# Point mutations in a minibinder against an NAD(P)-binding domain-containing protein

The target is an NAD(P)-binding domain-containing protein from leotiomyceta.

Target sequence: MAPKVFITGVTGYIGGDALYALEKAHPEYEYTALVRSSDTGAQVASVYPKIRLVYGTLDDTELLEKESASADIVLHTADSSDHAVAAKAIAKGLASGHTKANPGFWLHTSGTGILCWKDMETSTYGEPPSQPPYDDLDNVAGLTGLPDTAFHRDVDKLVLGSASDSIKTAIVCPPTIYGPGRGPGNQRSRQVYNLVQATLEKGQAPQLGRGLTEWDNVYVHDLSALFVLLAEAAVANRTELDAKLWGKEGYFLAENGHHVWGEISKEVGQVAFSKGYVKVKETRVMSVDEAKEAYGFEALTWGLNSKGFAKRARKYLGWKPEGKSLKDEIPDIVDSEARSLGLKPGYAEKAAGGK

Starting binder sequence: SASAELAAALARQRRFLREFRGSRDPRSYSLRFAYFFYDAEYLRLSREHRERRRRGEASDDEDELMRRLREVHRELRALARRYWGI

Nothing here is measured in the laboratory: all structures and effects on binding are a model's predictions.

## 1. Tyr29Ser

Binder Tyr29, in helix 2, lies against target Phe151 and Glu298. Replacing it with serine is predicted to be neutral, and the starting design remains the parent sequence. Ser29 gives up the ring's contacts and forms a hydrogen bond to target Asp82, which may offset the lost packing.

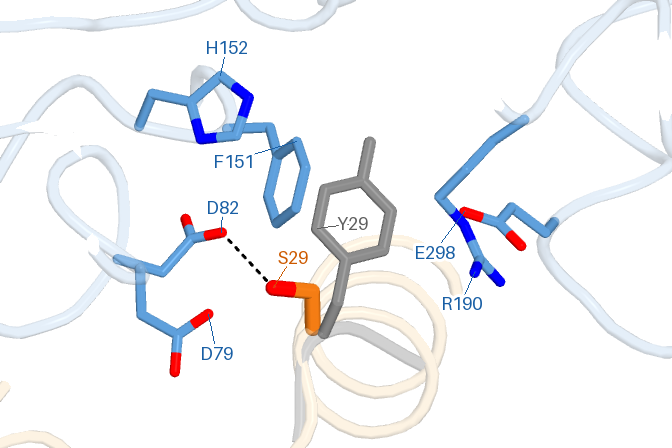
Tyr29Ser near target Asp82, Phe151 and Glu298, with the old side chain in gray, the new one in orange and target residues in blue. Here and below, any dashes link polar atoms that lie close in one sampled model; some don't hold up in repeat predictions, and the text doesn't count them.

## 2. Ala40Val

Further along helix 2, binder Ala40 touches target Met120. Valine is expected to hurt and is not kept. It still meets Met120, but binder Arg44, a turn away, loses its hydrogen bond and packing with target Ser123. The branched side chain may crowd this part of the interface.

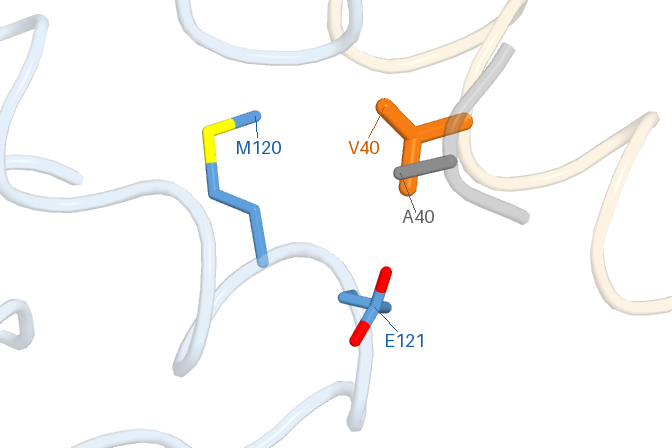
Ala40Val beside target Met120 and Glu121.

## 3. Arg32Lys

Binder Arg32, in helix 2, forms salt bridges with target Asp82 and Asp154, hydrogen-bonds to the Asp82 backbone and rests against target Phe151. Computed binding goes up with lysine, and this variant becomes the parent sequence.

Lys32 keeps the salt bridges and packing, though the backbone hydrogen bond is absent in this model. Binder Tyr29 now reaches target His152, and binder Ser30 hydrogen-bonds to target Glu298. The smaller charged group may satisfy the acidic site while letting the helix settle more favorably.

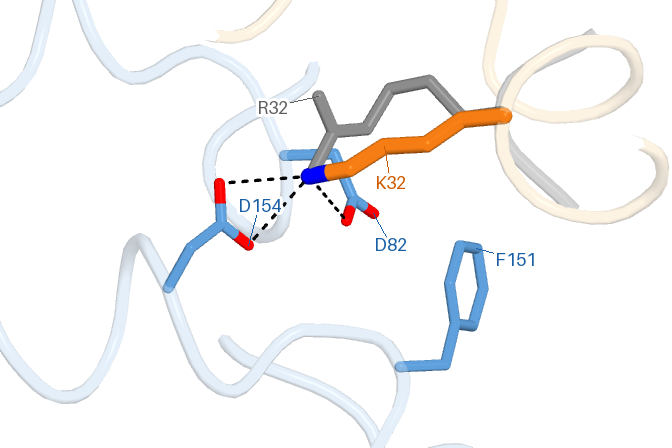
Arg32Lys with target Asp82, Phe151 and Asp154.

## 4. Arg27Tyr

Binder Arg27 sits in a loop and forms a salt bridge with target Asp59. The predicted effect of tyrosine is negative, so arginine stays. The ring lies against target His83 and Val85, but the salt bridge is gone, and the new packing apparently does not make up for it.

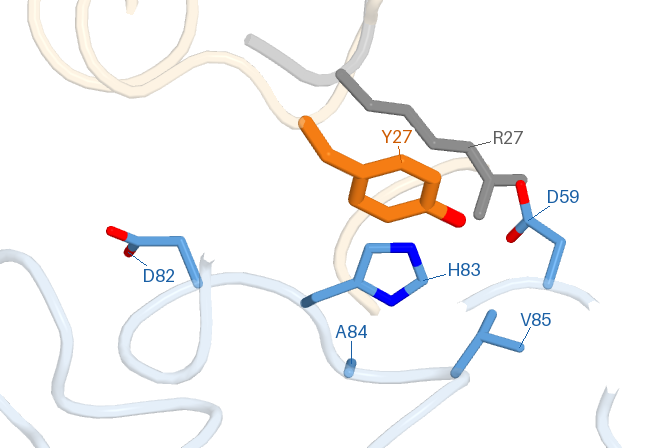
Arg27Tyr near target Asp59, His83 and Val85.

## 5. Arg44Tyr

In helix 2, binder Arg44 contacts target Thr122 and Ser123 and hydrogen-bonds to the latter. Tyrosine gives a predicted loss and is set aside. It preserves the packing without the hydrogen bond, while binder Arg47 gains a bond to the backbone of target Glu121. A rigid ring may suit this polar patch less well than a flexible, charged chain.

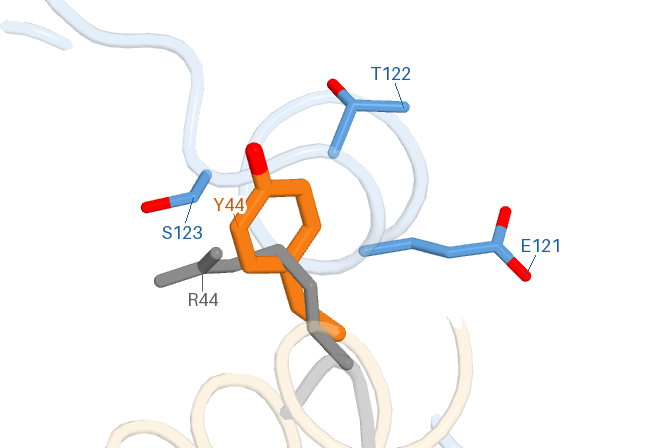
Arg44Tyr alongside target Glu121, Thr122 and Ser123.

## 6. Lys32His

Binder Lys32 pairs its charge with target Asp82 and Asp154 and touches target Phe151. With histidine, computed binding goes down sharply, and the parent sequence keeps lysine. His32 still contacts Asp82 and Phe151 and hydrogen-bonds to the Asp82 backbone, but makes no salt bridge. Histidine is shorter and mostly uncharged at neutral pH, so it probably leaves the acidic site without a counter-charge.

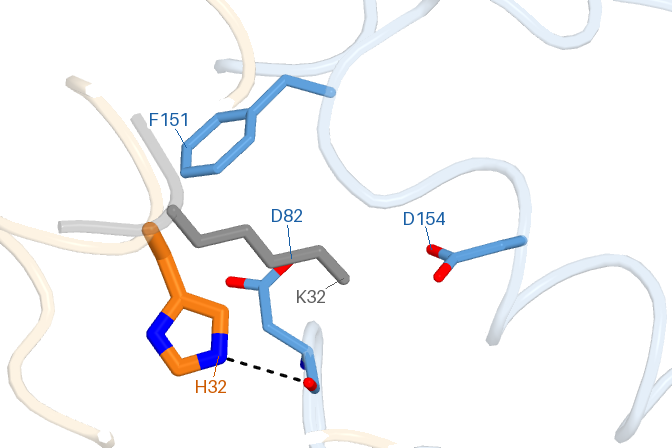
Lys32His among target Asp82, Phe151 and Asp154.

## 7. Phe36Leu

Binder Phe36, in helix 2, covers a target loop at Thr149, Ala150 and Phe151. Leucine is predicted to be deleterious and is not carried forward. It reaches only Phe151, and binder Ser30 and Arg44 lose their hydrogen bonds to the target. Hydrophobicity alone seems insufficient where a broad, flat ring can span the loop.

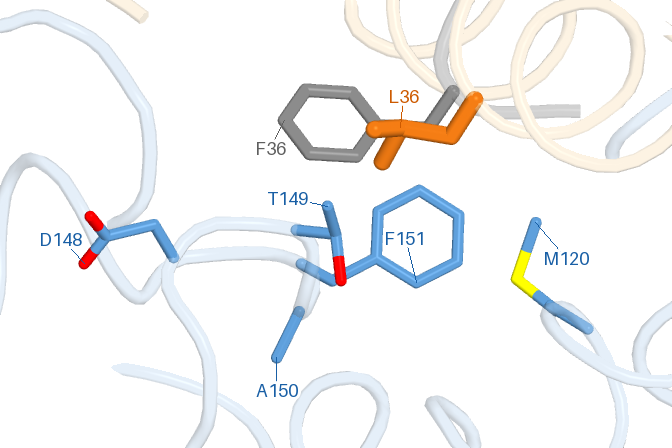
Phe36Leu by target Thr149, Ala150 and Phe151.

## 8. Arg44Leu

This mutation replaces binder Arg44, the partner of target Thr122 and Ser123, with a nonpolar residue. It is expected to hurt, leaving the parent sequence unchanged. Leu44 only grazes target Glu121, Thr122 and Ser123. Its shorter reach and lack of a hydrogen-bonding group are the likely causes.

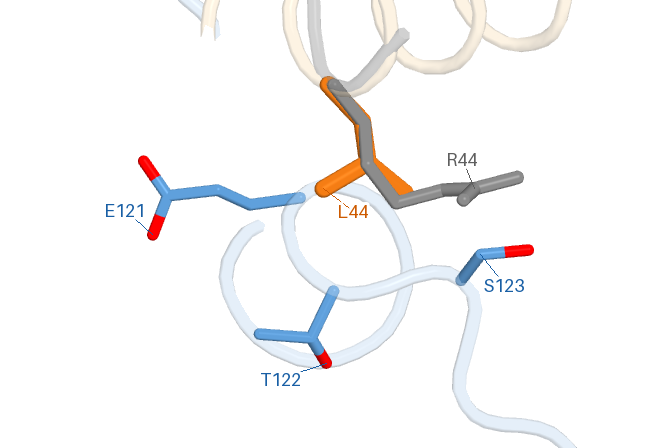
Arg44Leu with target Glu121, Thr122 and Ser123.

## 9. Arg44Gln

Glutamine puts a polar, neutral side chain where binder Arg44 meets target Thr122 and Ser123. Computed binding goes down, and arginine is retained. Gln44 keeps the hydrogen bond to Ser123 but loses the packing, and binder Ala40 parts from target Met120.

Together with the tyrosine and leucine variants, this suggests that neither packing nor hydrogen bonding suffices alone. Arginine's charge, which all these replacements lack, may also contribute.

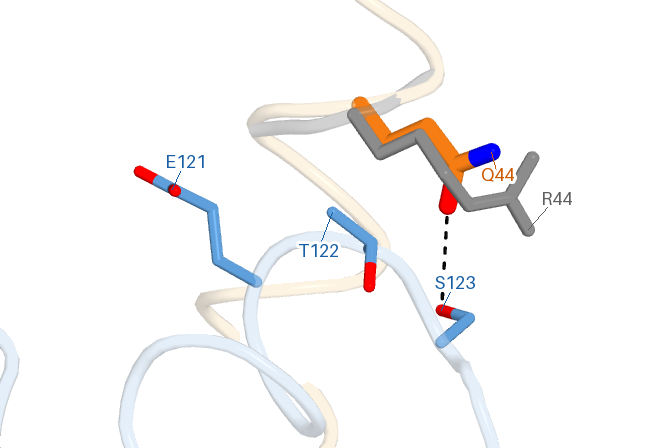
Arg44Gln next to target Glu121, Thr122 and Ser123.

## 10. Arg27Gln

Here glutamine replaces binder Arg27, which pairs with target Asp59. The result is a predicted loss, and the variant is dropped. Gln27 rests against target His83 and has no salt bridge. As with tyrosine, the missing positive charge is the simplest explanation.

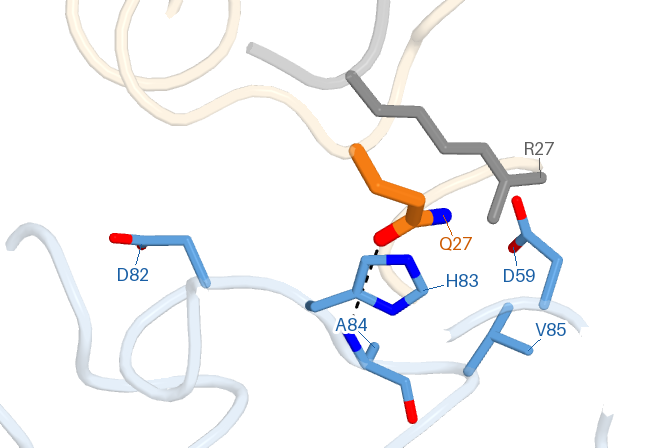
Arg27Gln near target Asp59 and His83.

## 11. Phe33Ala

Binder Phe33, in helix 2, sits among target Met120, Phe151, Phe297 and Glu298. Cutting it back to alanine is predicted to be strongly deleterious, so the ring stays. Ala33 touches only Phe151, and binder Ser30 loses its hydrogen bond to Glu298. A methyl group probably leaves a largely hydrophobic space unfilled in the middle of the interface.

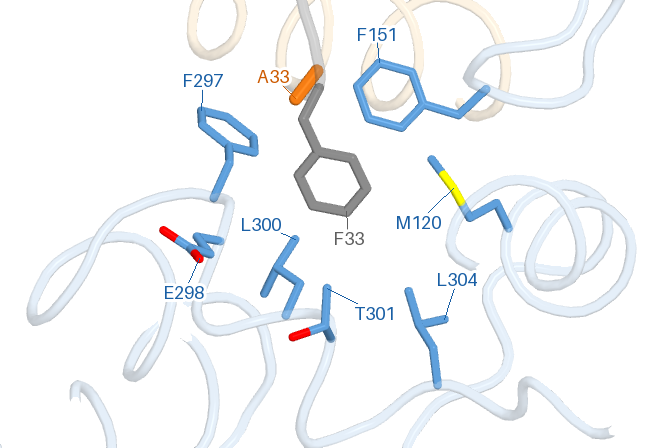
Phe33Ala amid target Met120, Phe151, Phe297 and Glu298.

## 12. Arg27Glu

This mutation reverses the charge of binder Arg27, the salt-bridge partner of target Asp59. The predicted effect is strongly negative, and the parent sequence stands. Glu27 lies against target His83, as glutamine does, yet costs more than either neutral replacement. Repulsion from target Asp59, and perhaps Asp82, likely adds to the loss of the bridge.

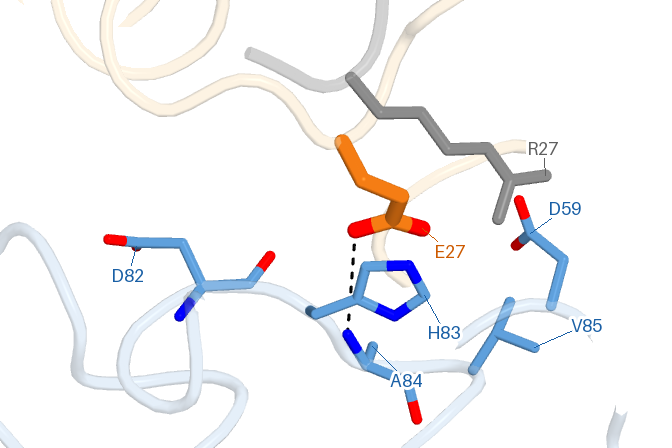
Arg27Glu with target Asp59, Asp82 and His83.

## 13. Phe36Tyr

Tyrosine adds a hydroxyl to binder Phe36, whose ring lies over target Thr149, Ala150 and Phe151. The mutation is expected to help and joins Arg32Lys in the parent sequence. Tyr36 touches the same residues and shows no new hydrogen bond, so the contacts do not explain the gain. The result is consistent with the preference for an aromatic ring suggested by the leucine variant.

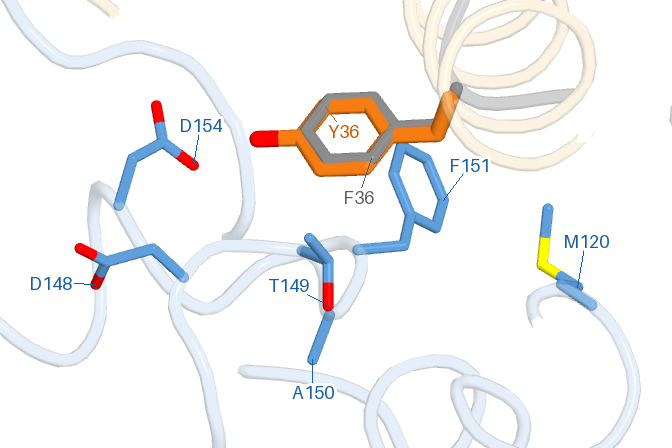
Phe36Tyr beside target Thr149, Ala150 and Phe151.

## 14. Tyr29Ser

In the current parent sequence, binder Tyr29 touches target His152 as well as Phe151 and Glu298. Serine again leaves computed binding about the same and is not adopted. Ser29 contacts target Asp82 and hydrogen-bonds to it. In both backgrounds, a small polar residue seems able to stand in for the ring.

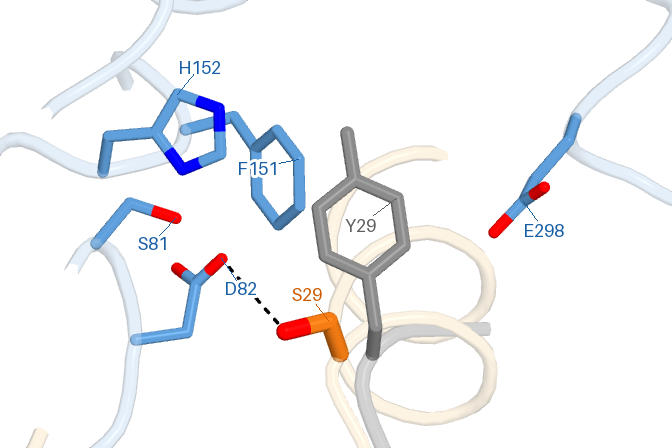
Tyr29Ser with target Asp82, Phe151, His152 and Glu298.

## 15. Lys32Arg

This variant restores the starting residue in place of binder Lys32, which forms salt bridges with target Asp82 and Asp154, now with binder Tyr36 present. The predicted loss is large, and lysine is kept.

Arg32 holds on to target Asp82 and Phe151 but loses the bridge to Asp154, and binder Tyr29 leaves target His152. The missing bridge may contribute, but arginine makes it in the starting design and still trails lysine. The fit of the bulkier charged group therefore probably matters too.

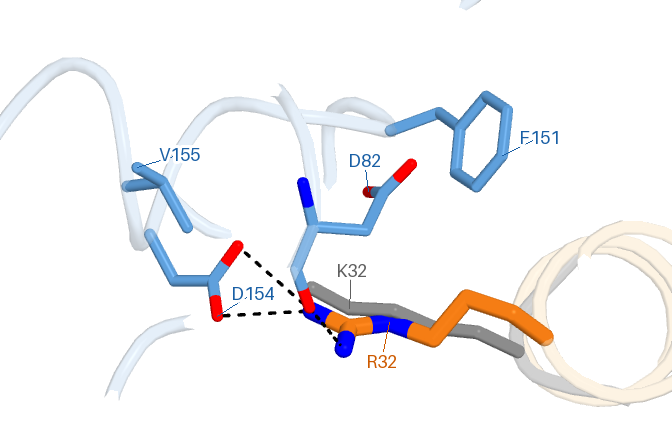
Lys32Arg near target Asp82, Phe151 and Asp154.

## 16. Tyr38Ser

Binder Tyr38, in helix 2, leans on target Phe297. Computed binding falls steeply with serine, and the mutation is discarded. Ser38 scarcely reaches Phe297, binder Phe33 loses contact with target Met120, and binder Phe37 loses target Val288. A new salt bridge from binder Arg12 to target Asp289 does not compensate. The tyrosine may both cover Phe297 and help position the neighboring rings.

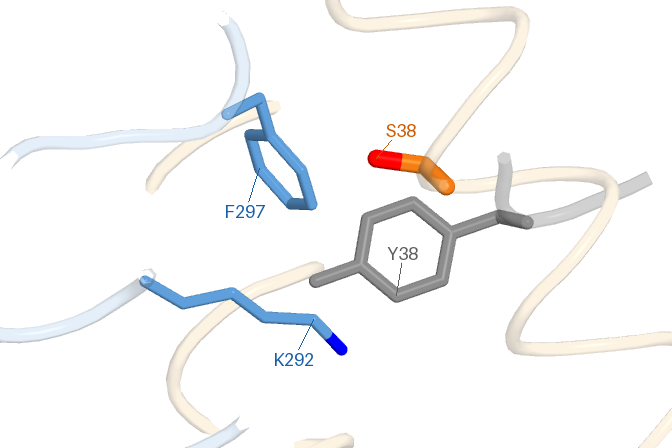
Tyr38Ser next to target Lys292 and Phe297.

## Final design and predicted preferences

The best design is Arg32Lys/Phe36Tyr, which has a confidently modelled interface and a large predicted gain over the start.

Final binder sequence: SASAELAAALARQRRFLREFRGSRDPRSYSLKFAYYFYDAEYLRLSREHRERRRRGEASDDEDELMRRLREVHRELRALARRYWGI

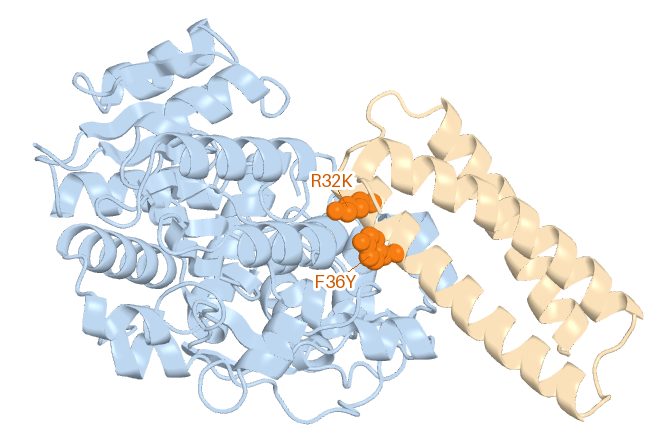
The final complex, with the target in pale blue, the binder in pale orange and the mutated side chains Lys32 and Tyr36 as orange spheres.

The predictions favor a helix with an aromatic face. Binder Phe33 fills the space between target Met120, Phe151 and Phe297, while binder Tyr38 also covers Phe297. At binder position 36, over the target loop from Thr149 to Phe151, tyrosine is preferred to phenylalanine, and phenylalanine to leucine. Binder Phe37 also packs broadly, though no variant tests it.

Around this face, the predictions favor particular basic residues on the binder: Lys32 for target Asp82 and Asp154, Arg27 for target Asp59, and Arg44 for target Thr122 and Ser123. Binder position 40 does better with alanine than valine, while position 29 accepts tyrosine or serine.

The binder changes most worth avoiding, by predicted cost, are removing the ring at position 33 or 38, placing a negative charge at 27, and exchanging Lys32 for histidine or even the similarly charged arginine.